Scientist: The target is 3-hydroxyacyl-ACP dehydratase from Solidesulfovibrio.

Target sequence: MSELNKAILAASRGDARMERDGWVCREFVFREDFPGFDGHFPNYPVLPAIIQMMAGASLTASWLGRIPEVCQVKNAKFMAPIHPNAVVHIHARAQGLETAEIRVLLGDRLAATFTLGFSLAV

Starting minibinder: RPYADEVVDEFEVDGVTVRVYRESERVFRIEIEADGDLEAVYPVGAYLSAIMVRYGVTLRIRVRLRR

In silico complex, binder last:
Amino acid sequence: MSELNKAILAASRGDARMERDGWVCREFVFREDFPGFDGHFPNYPVLPAIIQMMAGASLTASWLGRIPEVCQVKNAKFMAPIHPNAVVHIHARAQGLETAEIRVLLGDRLAATFTLGFSLAV
Amino acid sequence: RPYADEVVDEFEVDGVTVRVYRESERVFRIEIEADGDLEAVYPVGAYLSAIMVRYGVTLRIRVRLRR
Repeated sequence: MSELNKAILAASRGDARMERDGWVCREFVFREDFPGFDGHFPNYPVLPAIIQMMAGASLTASWLGRIPEVCQVKNAKFMAPIHPNAVVHIHARAQGLETAEIRVLLGDRLAATFTLGFSLAV
Repeated sequence: RPYADEVVDEFEVDGVTVRVYRESERVFRIEIEADGDLEAVYPVGAYLSAIMVRYGVTLRIRVRLRR
């Protein structure tokens, strides 16, 4: 597991929890010293889109048993910036055998959505 | 039409190919291709964040990862 993936999991607060309709949710707080903010930007830290995608991928392990090899991200929309110390809830649900729907929330506000495509082949 | 898909930028950084299109007044469409895993895309993260914040746009992103 990469150092960046380790840092993402360390930003999680508590375990992933099963919710209604096949959704899994996990809470994340990315503090100011989170390495994924490096270079994003002096005096205005914004959580990079790719970190949100990687965090979403980490949640799929809840039903896959491991973080899968992502082969594509589809229909990713990033609608609001996420700053350090914000409480972020990430929701994931299996959409197909090798796809998952991800939502990133700031309270009731939808900050991002995307679909992960992954490979389960060895 | 004033906001037909128009090429805004096209570049490559560390093997990551990025094409940026203006899809509408408030939406940019971005196509990203890279070799390896999802983390390989991280080097373009600052650029993506900058255009979302600076222009107040929604980013519609597609990532394709080659083996």

The structures and binding effects discussed here may be plausible, but all are computed rather than measured.

What does p.Leu38Met do? This leucine in the binder's first helix rests against target Met53, Met54 and Val70.

Colleague: Predicted affinity falls. Methionine keeps those partners and also reaches target Val73, so lost contacts are not the explanation. Compact, branched leucine may suit this greasy patch better than a flexible chain.

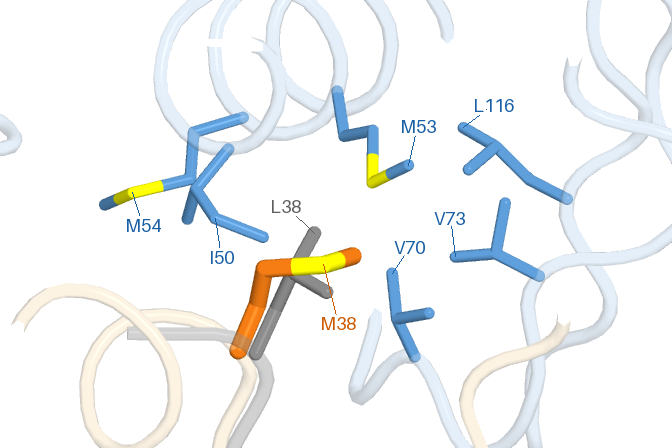
p.Leu38Met near target Met53, Met54, Val70 and Val73, with the old side chain gray, the new one orange and target residues blue. Only one of the repeated predictions is pictured each time, with dashes for its possible hydrogen bonds; a bond that most other predictions lack is treated as absent in the text.

Scientist: And p.Ser49Ala, in the second helix? The serine lies against target Phe41 and Val46.

Colleague: Predicted affinity holds steady. Alanine touches the same pair, suggesting that the hydroxyl adds little. We keep the starting design.

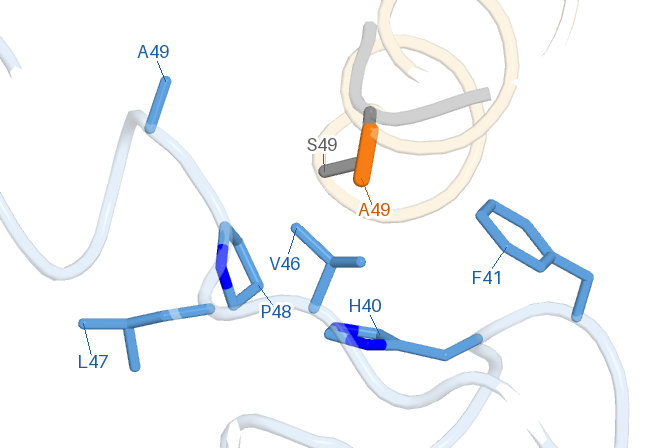
p.Ser49Ala beside target Phe41 and Val46.

Scientist: In the first helix, Glu39 hydrogen-bonds to target Ser2 and touches Leu4 and Met54. What about p.Glu39Thr?

Colleague: By the model, that design is less likely to bind. Only the Met54 contact survives. Threonine is probably too short to stretch past Leu4 to Ser2, so glutamate stays.

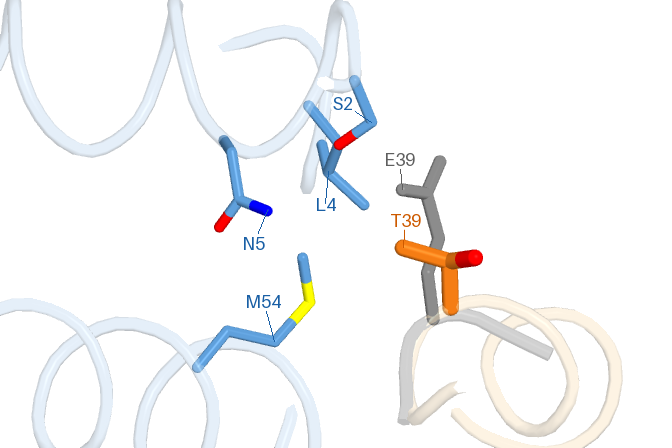
p.Glu39Thr with target Ser2, Leu4 and Met54.

Scientist: Loop residue Leu65 touches target Val70 and Cys71, with a backbone hydrogen bond to the latter. How does p.Leu65Pro fare?

Colleague: Predicted affinity is about the same, and the change is not kept. Proline, which has no backbone NH to donate, makes no lasting contact. The binder shifts, and its Leu59 trades a backbone bond with target Phe78 for one with Ala76 while gaining packing, which may compensate.

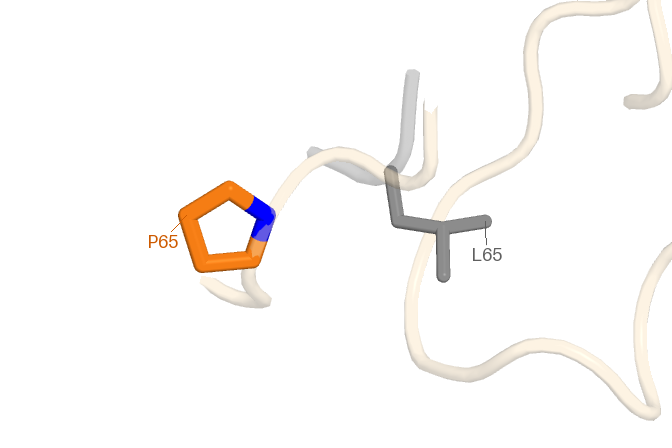
p.Leu65Pro, with the old binder overlaid on the new pose and no target residue close enough to show.

Scientist: Suppose we combine p.Tyr42Met, p.Ser49Thr and p.Ala50Gly. Tyr42, in the first helix, touches target Leu4, Gly36, His40 and Ile51 and bonds to Gly36's backbone. Ser49 meets target Phe41 and Val46, and Ala50 meets Phe41.

Colleague: Predicted affinity rises, making this the working design. Met42 gives up the hydrogen bond and settles among target Leu4, Ile50 and Ile51. Thr49 keeps serine's partners, while Gly50 only grazes Phe41. Methionine may fit that aliphatic cluster better, but the three changes share the credit.

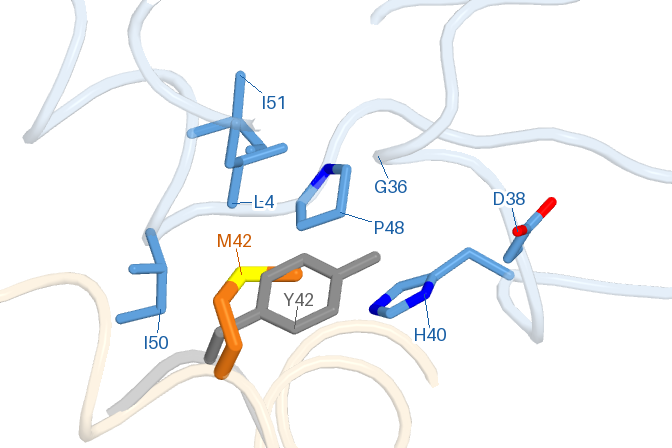
p.Tyr42Met among target Leu4, Gly36, His40, Ile50 and Ile51.

Scientist: What about p.Met42Arg, p.Leu48Tyr, p.Leu59Val and p.Val63Phe together? Met42 sits in that cluster, and Leu48 in the second helix has no regular partner. On the fourth strand, Leu59 pairs with target Phe78's backbone, while Val63 pairs with Val73 and touches Met53.

Colleague: Predicted affinity falls sharply, and the model cannot place the binder reliably. Putting arginine's charge among hydrophobic side chains is a plausible cause, though any of the four could contribute. All are dropped.

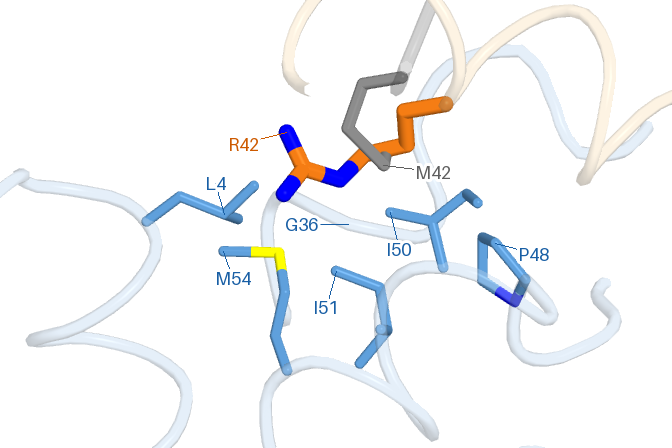
p.Met42Arg overlaid on the earlier pose, near target Leu4, Ile50 and Ile51.

Scientist: Gly45, in the second helix, hydrogen-bonds to target His40 through its backbone. What happens with p.Gly45Ser?

Colleague: Predicted affinity increases, and Ser45 joins the working design. It bonds to His40 through its side chain. Binder Val53 also gains target Val46, while Met42 loses Ile51. A small hydroxyl seems to suit the histidine, and replacing glycine may steady the helix.

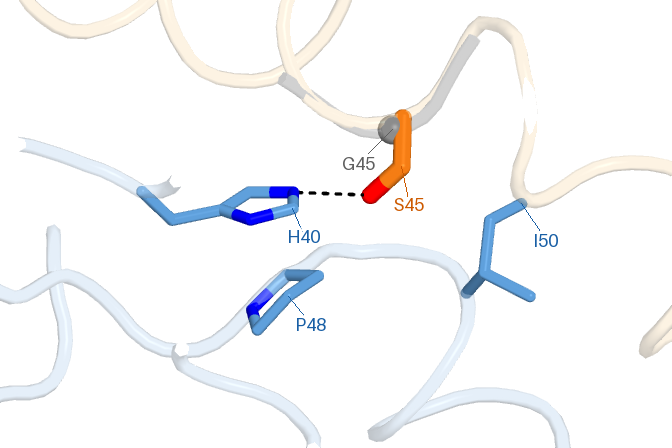
p.Gly45Ser beside target His40, Pro48 and Ile50.

Scientist: Further along that helix, Met52 leans on target Phe78 and Pro81. And with p.Met52Ile?

Colleague: There is no clear difference in predicted affinity, so methionine stays. Isoleucine retains only Phe78. The binder repositions, with Thr49 gaining target Pro48 and Ala49, while Val53 loses its contacts and Leu59 its backbone bond. Gains and losses may cancel.

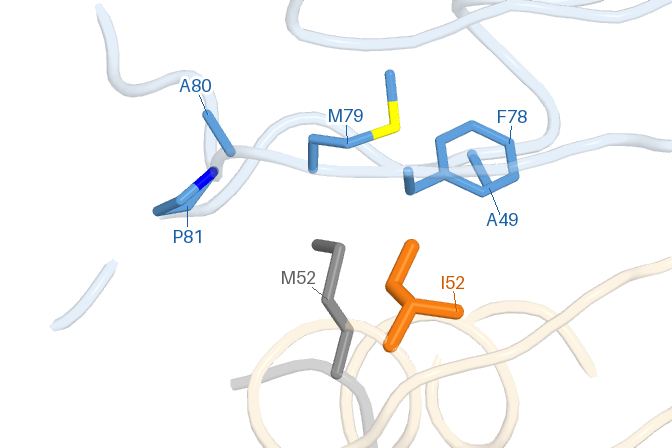
p.Met52Ile near target Phe78 and Pro81.

Scientist: Consider p.Gly50Ala, p.Val63Phe and p.Arg67Glu. Gly50 skims target Phe41, Val63 contacts target Met53 and Val73, and Arg67, at the binder's tail, forms a salt bridge with target Glu69.

Colleague: Predicted affinity stays level, and none is adopted. Ala50 rests on Phe41, and Glu67 has no partner. In a shifted pose, Phe63 lies against target Val70 and Cys71, bonding to Cys71's backbone. The strand appears able to slide, perhaps making room for the ring.

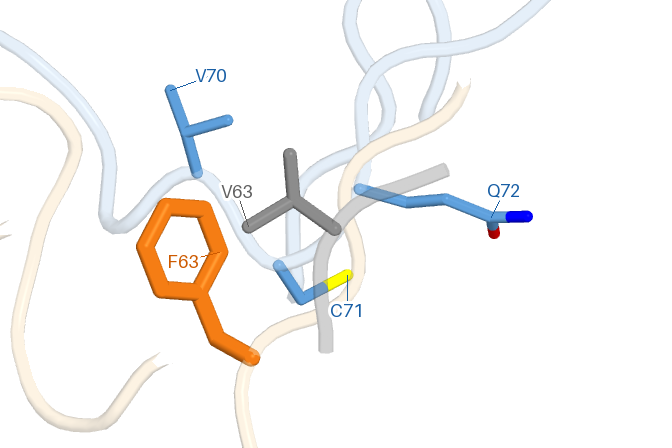
p.Val63Phe near target Val70, Cys71 and Gln72, with the old binder overlaid on the new pose.

Scientist: Back at Leu65, which touches target Val70 and Cys71, what does p.Leu65Glu do?

Colleague: The design is about as likely to bind, by the model, so leucine remains. Glutamate makes no stable contact, and binder Leu59 again switches from target Phe78 to Ala76. As with proline, new strand contacts may cover the loss.

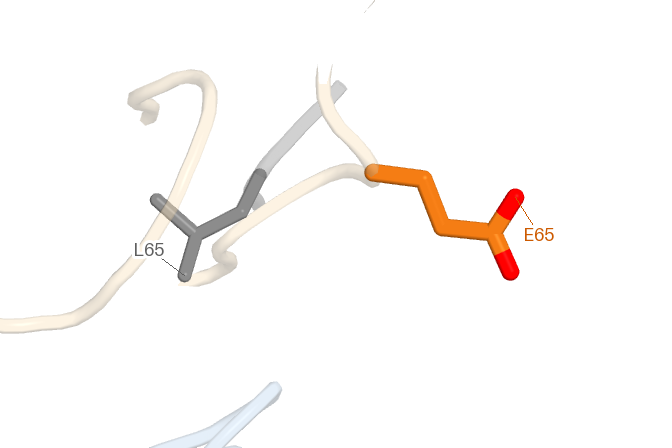
p.Leu65Glu, with the old binder overlaid on the new pose and no target residue within drawing range.

Scientist: How about p.Ala46Tyr, p.Leu48Ile and p.Met52Ile, all in the second helix? Ala46 touches target His40 and bonds to it through its backbone, Leu48 lacks a steady partner, and Met52 meets target Phe78 and Pro81.

Colleague: Predicted affinity decreases, and the set is discarded. Tyr46 loses His40 and lies on target Gly39 and Phe41. Ile48 brushes target Ala49 and Ile50, and Ile52 keeps only Phe78. Losing the His40 bond could matter, but this design cannot separate the causes.

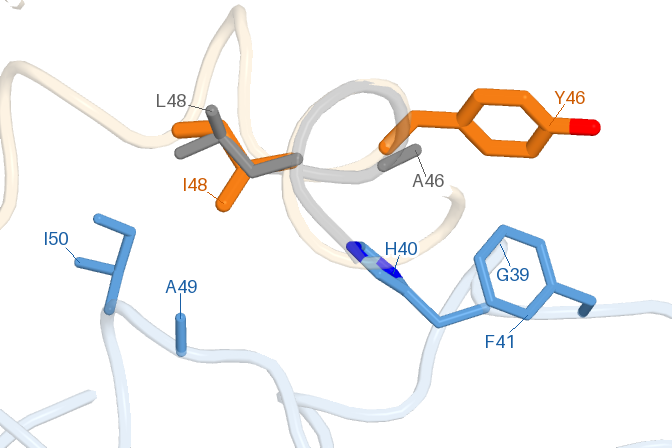
p.Ala46Tyr and p.Leu48Ile near target Gly39, His40, Phe41, Ala49 and Ile50.

Scientist: Gly56, on the fourth strand, has no consistent contact with the target. What comes of p.Gly56Asp?

Colleague: The model makes it more likely to bind, and it becomes the working design. Aspartate has no steady partner either, so contacts don't explain the gain. An effect on the binder's own shape is possible.

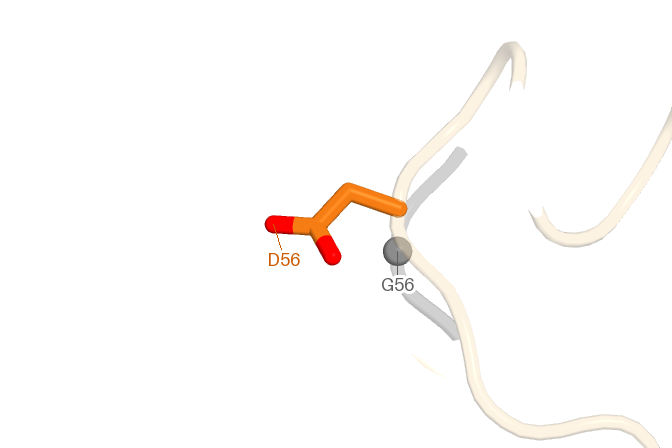
p.Gly56Asp, with no target residue near enough to draw.

Scientist: Nearby, Thr58 sits against target Met79. What about p.Thr58Phe?

Colleague: Predicted affinity falls, so threonine stays. Phenylalanine touches the same methionine and finds nothing more. The contacts give no clear reason, though the larger ring may be left partly exposed.

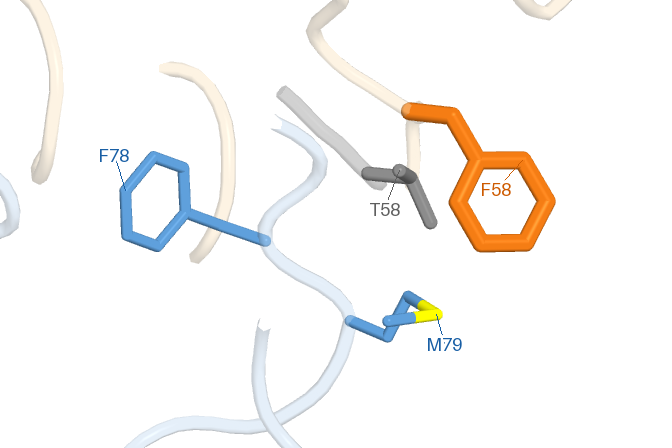
p.Thr58Phe beside target Phe78 and Met79.

Scientist: And p.Ala46Asp, at the alanine that touches and bonds to target His40?

Colleague: Here predicted affinity decreases, and we keep alanine. Aspartate preserves both interactions and adds a side-chain bond to His40, while binder Met42 regains target Ile51. Stripping water from the carboxylate may cost more than the bond repays. Since the tyrosine design also fared worse, this spot may prefer something small.

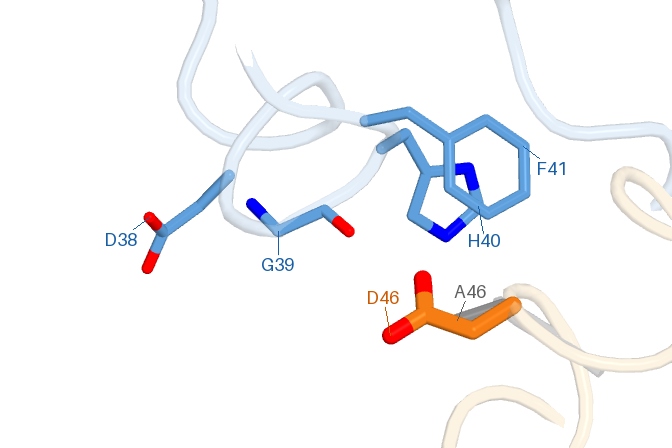
p.Ala46Asp near target Asp38, Gly39, His40 and Phe41.

Scientist: With Asp56 in place, how does p.Met52Ile behave? Met52 still touches target Phe78 and Pro81.

Colleague: This time the design is less likely to bind, by the model, and is set aside. Isoleucine again loses Pro81. Binder Thr49 gains target Pro48, but Leu59 loses its bond to Phe78 and Arg60 its packing on Lys77. There may be less compensation than before.

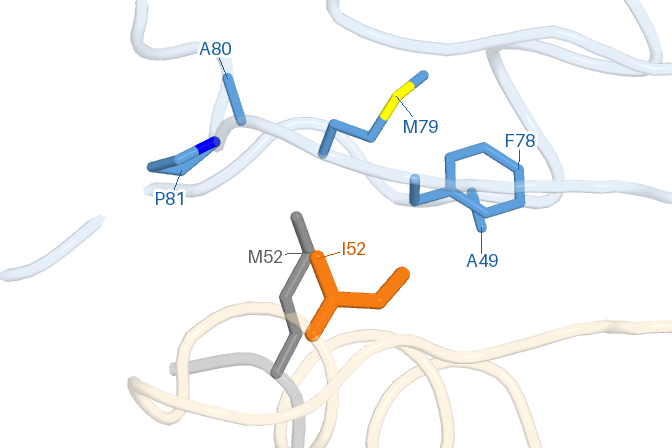
p.Met52Ile alongside target Ala49, Phe78 and Pro81.

Scientist: Take p.Phe28Leu, p.Met52Ile, p.Arg60Asn and p.Leu65Pro together. Phe28, on the third strand, has no steady target contact. Met52 touches target Phe78 and Pro81, Arg60 on the fourth strand lies against the likewise positive target Lys77, and Leu65 meets target Val70 and Cys71.

Colleague: Predicted affinity rises, and all four are kept. Leu28 and Pro65 have no regular partners, and Ile52 holds Phe78. Asn60 bonds to target Asn75's backbone, while binder Thr58 gains packing on Asn75 and Lys77 and a hydrogen bond to Lys77. Binder Leu59 and Ile61 lose their former backbone partners, and Val53 loses target Tyr44. Relief of charge repulsion is a plausible reason, especially as Ile52 and Pro65 never helped alone, but Asn60 is not tested separately.

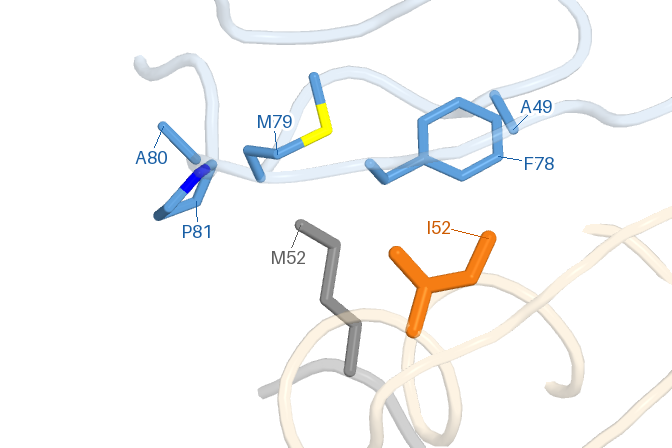
p.Met52Ile next to target Phe78, Met79 and Pro81.

Scientist: Which design is best overall?

Colleague: That last one, with a confidently modelled interface and predicted affinity far above the start.

Final sequence: RPYADEVVDEFEVDGVTVRVYRESERVLRIEIEADGDLEAVMPVSAYLTGIIVRYDVTLNIRVRPRR

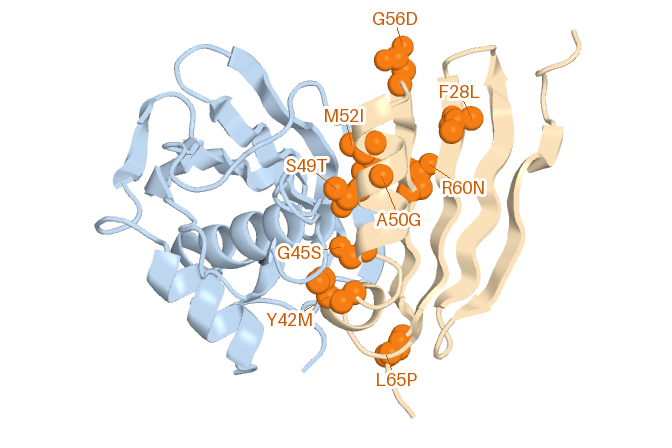
The final complex, with the target pale blue, the binder pale orange and side chains that differ from the start as orange spheres.

Scientist: What does this target want from a binder?

Colleague: The predictions favor aliphatic side chains against its hydrophobic helix: binder Leu38 on target Met53 and Met54, and Val41 and Met42 on Ile50. Long, polar Glu39 reaches target Ser2. Around target His40 and Phe41, they favor small residues, namely Ser45, Ala46 and Thr49. Position 52 supplies hydrophobic cover for target Phe78, with methionine or isoleucine depending on its surroundings.

They also favor a strand alongside the target's own. In the final design, binder Leu59, Ile61 and Val63 pair with target Ala76, Val73 and Cys71, while neutral, polar Thr58 and Asn60 engage target Lys77 and Asn75. Asp56 helps for unclear reasons, and position 65 is tolerant.

The predictions argue against methionine at 38, a shorter side chain at 39, aspartate at 46 and phenylalanine at 58. Less certainly, since the evidence comes from combined changes, they discourage a charge at 42, a bulky ring at 46 and a positive residue facing target Lys77.